# Antibody loops against a bacterial HMA domain

A small protein surface that mixes cysteines, serines and lysines with only a few bulky nonpolar groups poses an awkward problem: a binder must bury enough of it to hold on, while replacing the hydrogen bonds that water had supplied. Here that surface belonged to a bacterial HMA domain-containing protein, and the binder was an antibody Fv.

Target sequence: MNDTLKFKTNIKCSSCVAKVTPFLDAEEGIKQWQVDTTTADKILTVETNGMTESEIKEAVEKLGFKIESV

Starting design: VH: EVQLQQSGTVLARPGASVKMSCEASGYKYDYYIMHWVKQRPGQGLEWIGAIDNYFGIISYIQKFKGKAKLTAVTSTTSVYMELSSLTNEDSAVYYCTLPDYADETEYWGQGTLVTVSA VL: EIVLTQSPVTLSVTPGDSVSLSCRASRDIDIAVHWFQQTSHESPRLLIKYTDELDSGIPSRFSGSGSGTDFTLSINSVETEDFGMYFCQQDYKYPYTFGGGTKLEIK

Computed backbone of the complex, before any changes:
Amino acid sequence: MNDTLKFKTNIKCSSCVAKVTPFLDAEEGIKQWQVDTTTADKILTVETNGMTESEIKEAVEKLGFKIESV
Amino acid sequence: EVQLQQSGTVLARPGASVKMSCEASGYKYDYYIMHWVKQRPGQGLEWIGAIDNYFGIISYIQKFKGKAKLTAVTSTTSVYMELSSLTNEDSAVYYCTLPDYADETEYWGQGTLVTVSA
Amino acid sequence: EIVLTQSPVTLSVTPGDSVSLSCRASRDIDIAVHWFQQTSHESPRLLIKYTDELDSGIPSRFSGSGSGTDFTLSINSVETEDFGMYFCQQDYKYPYTFGGGTKLEIK
Repeated sequence: MNDTLKFKTNIKCSSCVAKVTPFLDAEEGIKQWQVDTTTADKILTVETNGMTESEIKEAVEKLGFKIESV
Repeated sequence: EVQLQQSGTVLARPGASVKMSCEASGYKYDYYIMHWVKQRPGQGLEWIGAIDNYFGIISYIQKFKGKAKLTAVTSTTSVYMELSSLTNEDSAVYYCTLPDYADETEYWGQGTLVTVSA
Repeated sequence: EIVLTQSPVTLSVTPGDSVSLSCRASRDIDIAVHWFQQTSHESPRLLIKYTDELDSGIPSRFSGSGSGTDFTLSINSVETEDFGMYFCQQDYKYPYTFGGGTKLEIK
């Protein structure tokens, strides 16, 4: 089942988005994703295709960003 | 402790090329983007460009396109910058820098001094 | 390329004075401004990230404010170790750029 998951992050700016983009785009378990950098929480929204909440958190943490469940 | 160790001082003649290195130690993440900054004596900071250690995606500011060449080896923590066709204008300290978005700080190497003289 | 204009170029003050340094961007860069201090011939150090967030170990007399195009670094009660160069940088988008710097010097 595909779920939409939301996370608070510190992905604050376009260069931060550019850092995560190649990795998140390559994840087959992610159907779509976006980061809303216009708000304080910098919400990452992920439409999953098999990737769990903890797997998404680990992937983002490996890229050097903070991430928390909403 | 994260440290960026840069290669040693370079004395070069006009028209030569030099290649310098930056190695990260203590950085706990697999993926990073290394940036390079120039500072001429008594002058400000100039951003040169950046390269990531995984895809090798490179960005340069226009002034340094064709002057600087960034390379990285994915199996190591080392990033390199080569400066070509050196002139006196290239005499400067060159820093590598590493933004850390998880710890919300930025690491700077000690700088590589390049002196170009006849 | 996003131009950052710092003013004043030089600011002469007495220890104990409070000062503000300006950084203006040529376009809206949200909050993506960082401030660096260079008080010796060594590497610059990060003071403030994303407009108003102090880096670890930076004294609370430093603060930042602004958004969009106008940003300010404030130093409340300048101390003798604060004299030197201050640079703003944007990381809103590539290529990154620095301001020309403000020299803080003793009067």

All structures and effects on binding were computed, and none was measured. Each candidate was made from, and compared with, the best design so far, called the incumbent. Numbering runs sequentially along each chain. Binder residues are labelled heavy or light, and unlabelled residues belong to the target.

## The light-chain loops and heavy CDR1 and CDR3

The starting design had no reliable pose, so its contacts were unknown. The first candidate changed heavy alanine 102 to valine in CDR3 and light tyrosine 92 to arginine, also in CDR3. The predicted binding outlook was negative. The pose remained uncertain and offered no explanation.

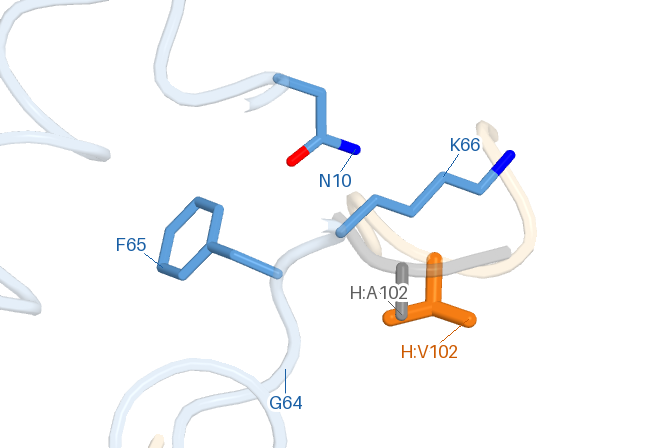
Heavy alanine 102 to valine near target Asn10, Gly64, Phe65 and Lys66, with the old side chain gray, the new one orange and the target blue. In every panel, a dashed line is a polar contact in that particular model; the description keeps to bonds found in a majority of the models.

Changing light tyrosine 94 to arginine replaced a CDR3 aromatic ring with a flexible cation. This was predicted to make a looser binder, again with no dependable geometry to interpret.

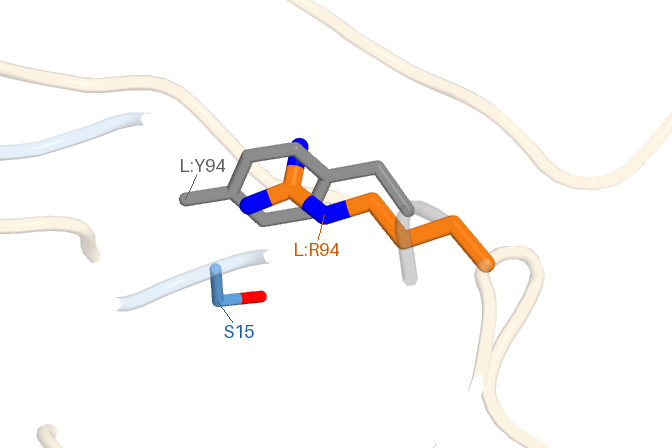
Light tyrosine 94 to arginine, with target Ser15.

The next candidate combined light tyrosine 50 to asparagine in CDR2 with light aspartate 91 to asparagine in CDR3. Modelled binding deteriorated. A ring and a charge had both gone, but without a settled pose neither could be blamed.

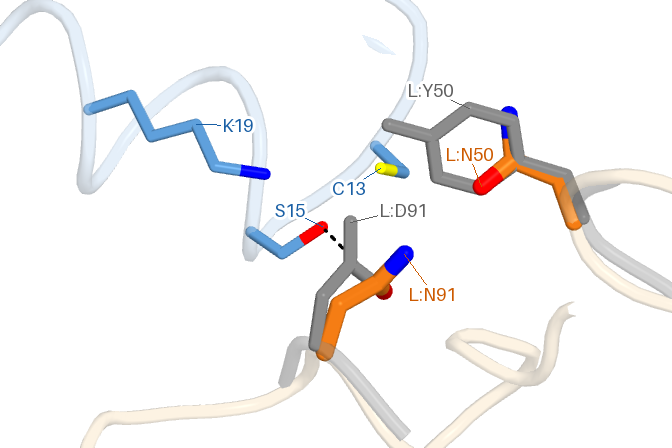
Light tyrosine 50 and aspartate 91 to asparagine, the old binder laid onto the new pose, with target Cys13, Ser15 and Lys19.

Mutating light lysine 93 to aspartate reversed a charge in CDR3. The change was computed to be roughly neutral for affinity. The aspartate only grazed Ser14, suggesting a peripheral position.

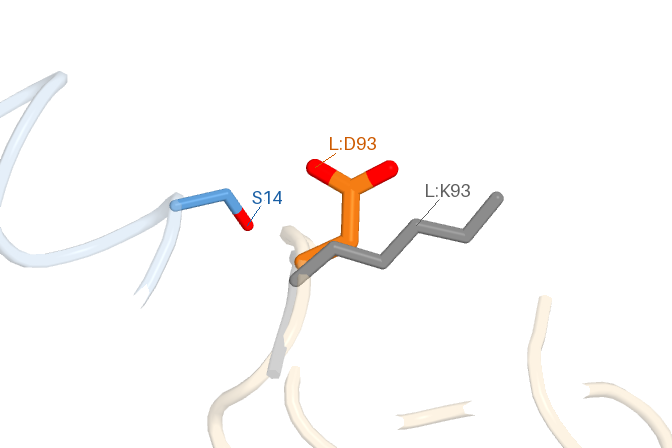
Light lysine 93 to aspartate, with target Ser14.

Heavy tyrosine 27 to tryptophan in CDR1 was paired with heavy tyrosine 101 to tryptophan in CDR3. The predicted outlook was about neutral. Heavy Trp27 found no lasting contact, while heavy Trp101 lay against Lys19 and Phe65 and hydrogen-bonded through its backbone to Asn10. The starting design therefore remained the incumbent.

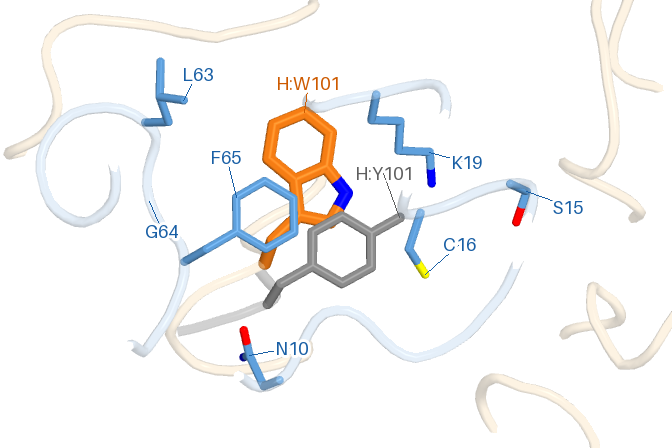
Heavy tyrosine 101 to tryptophan, with target Asn10, Ser15, Cys16, Lys19 and Leu63 to Phe65.

Both CDR1 loops were then altered, by heavy isoleucine 33 to tyrosine and light alanine 32 to isoleucine. The candidate was predicted to bind more tightly and became the incumbent. Heavy Tyr33 rested on Lys19 and Phe23 and hydrogen-bonded to the Lys19 backbone, while light Ile32 met Cys13. The larger side chains plausibly anchored the Fv at two points, though their contributions could not be separated.

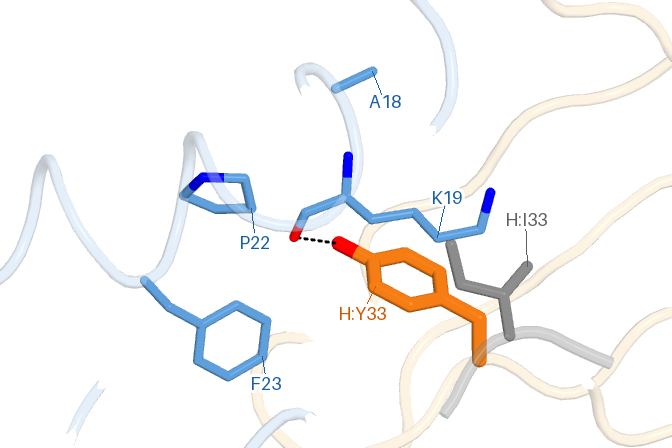
Heavy isoleucine 33 to tyrosine, with target Ala18, Lys19, Pro22 and Phe23.

## Around target Phe23, Ser15 and Lys19

Heavy Tyr29 in CDR1 lay against Gly64, and heavy Asp52 in CDR2 against Phe23. With heavy tyrosine 29 to aspartate and heavy aspartate 52 to tryptophan, modelled binding deteriorated sharply. The pose became unreliable; lost ring packing or crowding near Phe23 could have been responsible.

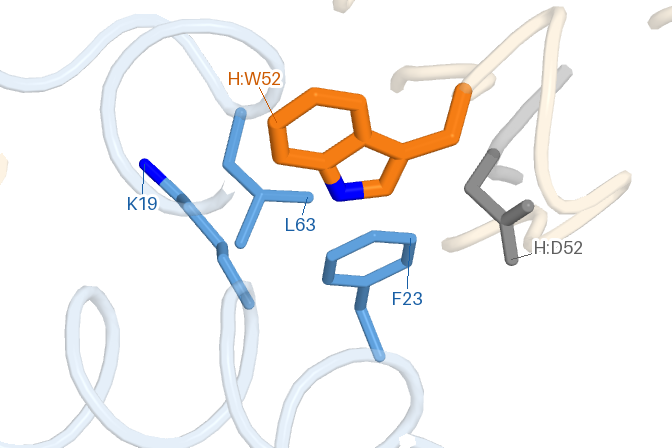
Heavy aspartate 52 to tryptophan, with target Lys19, Phe23 and Leu63.

In light CDR3, the backbone of light Asp91 hydrogen-bonded to Ser15, while light Tyr96 packed against Ser15 and hydrogen-bonded to it and Lys19. Light aspartate 91 to glutamate with light tyrosine 96 to arginine was computed to reduce affinity. The glutamate kept the backbone bond and formed a salt bridge with Lys19, but the arginine lay close to that same positive charge. Heavy Asp30 also lost Lys62, and heavy Tyr33 its bond to Lys19. In this arrangement, the salt bridge apparently could not offset the costs.

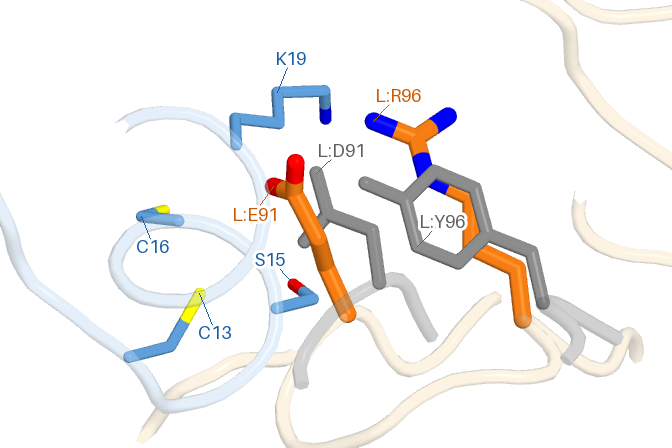
Light aspartate 91 to glutamate and tyrosine 96 to arginine, with target Cys13, Ser15, Cys16 and Lys19.

The same two Ser15 partners were changed by light aspartate 91 to glutamine and light tyrosine 96 to leucine. The predicted outlook was strongly negative. No reliable pose survived, perhaps because the pair lost both a carboxylate and a hydrogen-bonding hydroxyl.

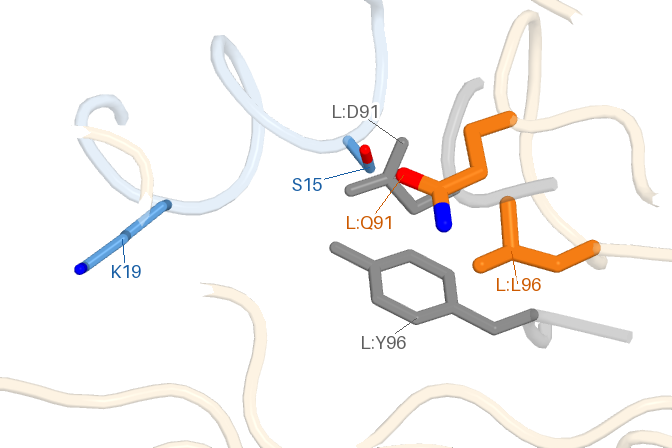
Light aspartate 91 to glutamine and tyrosine 96 to leucine, with target Ser15 and Lys19.

Heavy tyrosine 54 to glycine removed a CDR2 ring from Phe23, while light aspartate 91 to leucine put a hydrocarbon beside Ser15. The result was predicted to be a far looser binder. The pose was again lost, which either missing packing or mismatched polarity might explain.

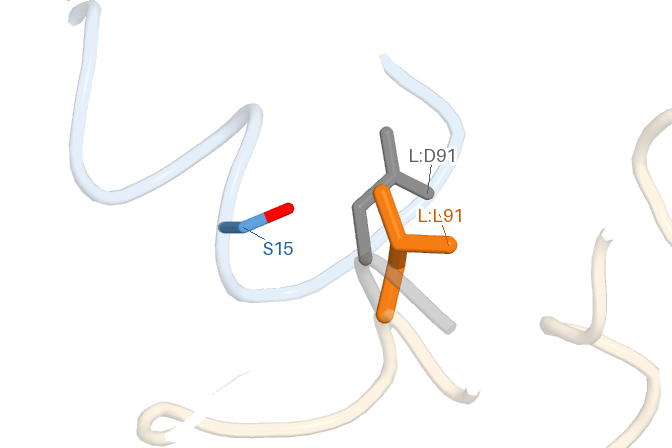
Light aspartate 91 to leucine, with target Ser15.

Light tyrosine 96 to arginine was next made alone, replacing the ring that touched Ser15 and Lys19. Modelled binding improved greatly, and this candidate became the incumbent. The arginine hydrogen-bonded to Ser15 with no close approach to Lys19. Heavy Tyr27 and heavy Tyr31 gained hydrogen bonds to Lys19 as contacts with Lys62 were lost, so the benefit may have come from a resettling of the interface. The comparison also implicated light Glu91 in the earlier pair's decline, possibly because of its extra length.

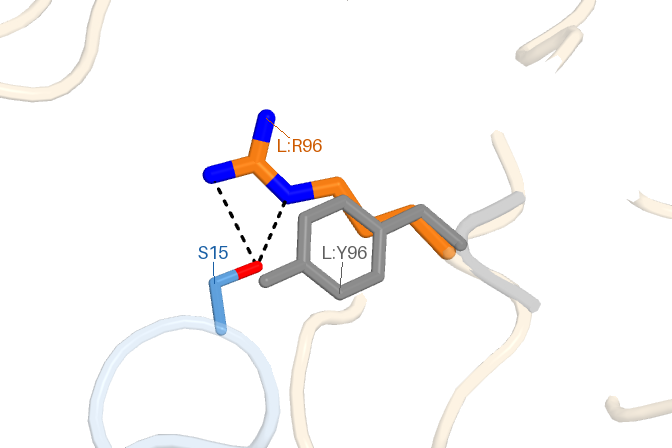
Light tyrosine 96 to arginine, the old binder laid onto the new pose, with target Ser15.

## The loops facing target Ser14 to Phe23

Heavy Tyr33 now packed against Ala18 and Lys19 and hydrogen-bonded to the Ala18 backbone; light Lys93 brushed Ser14. Heavy tyrosine 33 to phenylalanine with light lysine 93 to asparagine was computed to be about neutral for affinity. The phenylalanine preserved the packing, suggesting that the ring mattered more than its hydroxyl, and the asparagine stayed peripheral. Heavy Tyr101 gained bonds to Ser15, while heavy Glu104 lost its salt bridge with Lys66.

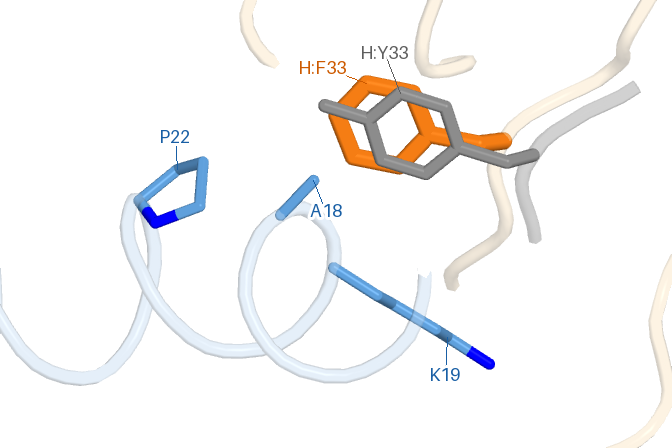
Heavy tyrosine 33 to phenylalanine, with target Ala18, Lys19 and Pro22.

Light Tyr94 covered Ser14, Ser15 and Ala18 and hydrogen-bonded to both serines. For light tyrosine 94 to arginine, now in this background, the predicted outlook was negative. Only the backbone bond to Ser14 remained, and heavy Tyr31 and heavy Tyr33 each lost a hydrogen bond. A flexible chain probably could not replace a flat ring against these small helix residues.

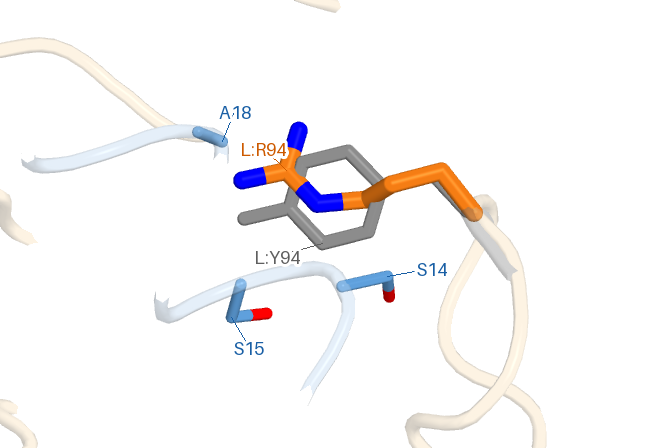
Light tyrosine 94 to arginine, with target Ser14, Ser15 and Ala18.

Light tyrosine 94 to tryptophan changed that same ring, alongside heavy tyrosine 32 to phenylalanine at a CDR1 position that scarcely reached Lys19. This was predicted to give a tighter binder, which became the incumbent. The tryptophan retained the tyrosine's contacts, and heavy Phe32 stayed marginal. Heavy Tyr101 gained packing on Cys13 and Ser15, and light Tyr50 on Cys13, although heavy Tyr33 and light Asp91 lost some hydrogen bonds. Closer packing around the cysteine may explain the gain, but neither mutation was tested alone.

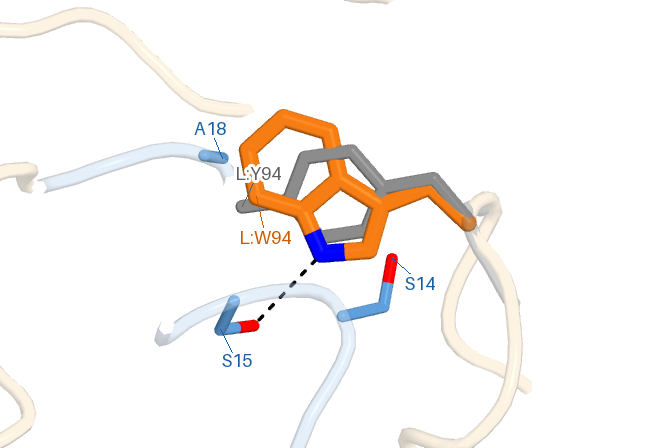
Light tyrosine 94 to tryptophan, with target Ser14, Ser15 and Ala18.

Heavy Phe55 in CDR2 lay on Pro22 and Phe23, and light Tyr92 just reached Ser14. With heavy phenylalanine 55 to methionine and light tyrosine 92 to glutamine, modelled binding deteriorated severely. The methionine kept both partners, and the glutamine added backbone bonds to the serines. However, heavy Tyr27 and heavy Tyr31 lost their bonds to Lys19, with the latter moving to Lys62, suggesting an unfavorable shift of the whole interface.

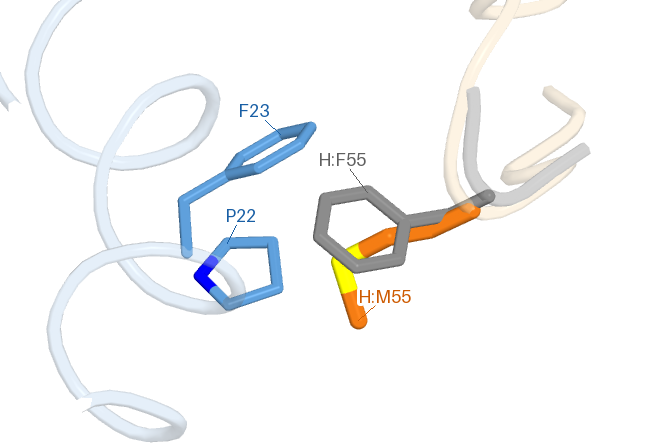
Heavy phenylalanine 55 to methionine, the old binder laid onto the new pose, with target Pro22 and Phe23.

Light Tyr50 packed against Lys12 and Cys13, and light Trp94 against the serines and Ala18. Light tyrosine 50 to leucine with light tryptophan 94 to valine was computed to reduce affinity greatly. The replacements merely brushed Lys12 and Ser14, respectively. Heavy Tyr101 lost packing and light Arg96 lost its bond to Ser15. New hydrogen bonds elsewhere apparently could not compensate for two missing rings.

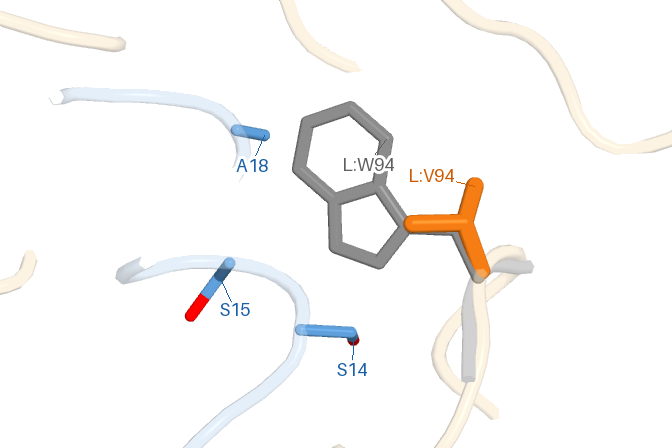
Light tryptophan 94 to valine, with target Ser14, Ser15 and Ala18.

Heavy Tyr31 in CDR1 packed against Lys19, Phe23 and Leu63 and hydrogen-bonded twice to Lys19, which heavy Phe32 only grazed. For heavy tyrosine 31 to leucine with heavy phenylalanine 32 to tryptophan, the predicted outlook was strongly negative. The leucine kept the nonpolar partners but lost the Lys19 packing and the side-chain hydrogen bond. The tryptophan added no contact, and heavy Tyr101 left Cys13 and Ser15. Tyrosine's combination of ring and hydroxyl may have been needed, although the tryptophan could also have disturbed the loop.

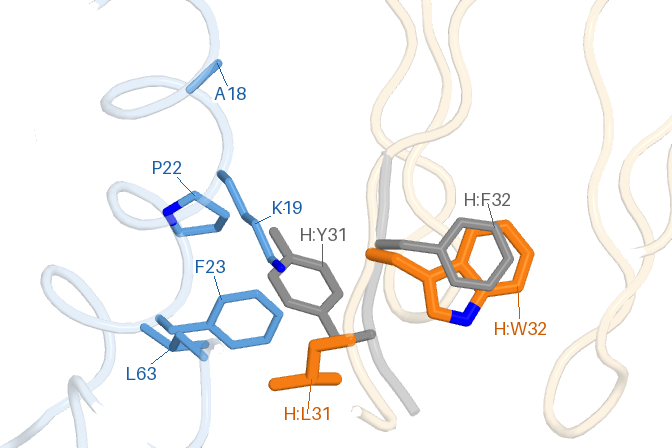
Heavy tyrosine 31 to leucine and phenylalanine 32 to tryptophan, with target Ala18, Lys19, Pro22, Phe23 and Leu63.

## The interface as a whole

The best design carried heavy Phe32 and Tyr33 with light Ile32, Trp94 and Arg96. It had a confidently modelled interface and was predicted to bind far better than the start.

Final design: VH: EVQLQQSGTVLARPGASVKMSCEASGYKYDYFYMHWVKQRPGQGLEWIGAIDNYFGIISYIQKFKGKAKLTAVTSTTSVYMELSSLTNEDSAVYYCTLPDYADETEYWGQGTLVTVSA VL: EIVLTQSPVTLSVTPGDSVSLSCRASRDIDIIVHWFQQTSHESPRLLIKYTDELDSGIPSRFSGSGSGTDFTLSINSVETEDFGMYFCQQDYKWPRTFGGGTKLEIK

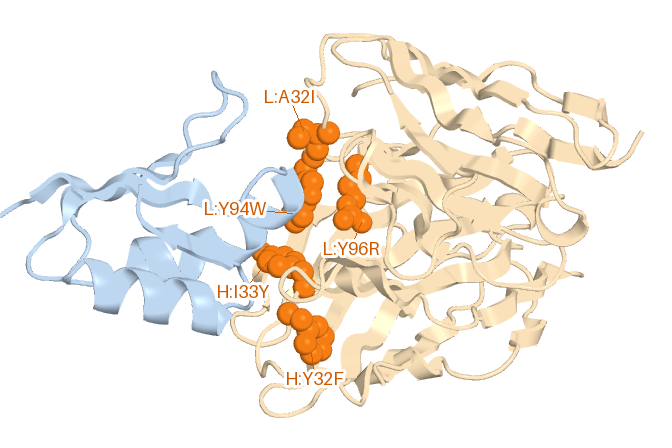
The final complex, with the target pale blue, the binder pale orange and the side chains differing from the start as orange spheres.

The predictions favored an aromatic cover over the target's helical face. Heavy Tyr31 and Tyr33 and heavy Tyr101 surrounded Lys19, heavy Tyr27 hydrogen-bonded to it, and heavy Tyr54 and Phe55 covered Phe23. Light Ile32 and Tyr50 met Cys13. At the serines, the favored combination was a broad ring at light 94, a short aspartate at light 91 and arginine at light 96. Salt bridges from heavy Glu104 to Lys66 and light Asp30 to Lys42 completed the interface, though neither binder residue was mutated.

Light 93 and the hydroxyl of heavy Tyr33 appeared tolerant of change. The predictions disfavored arginine at light 94, glutamate at light 91 alongside light Arg96 and, on the evidence of paired mutations, replacing the rings at heavy 29, 31, 54 and 55 or light 50 and 94 with nonaromatic residues.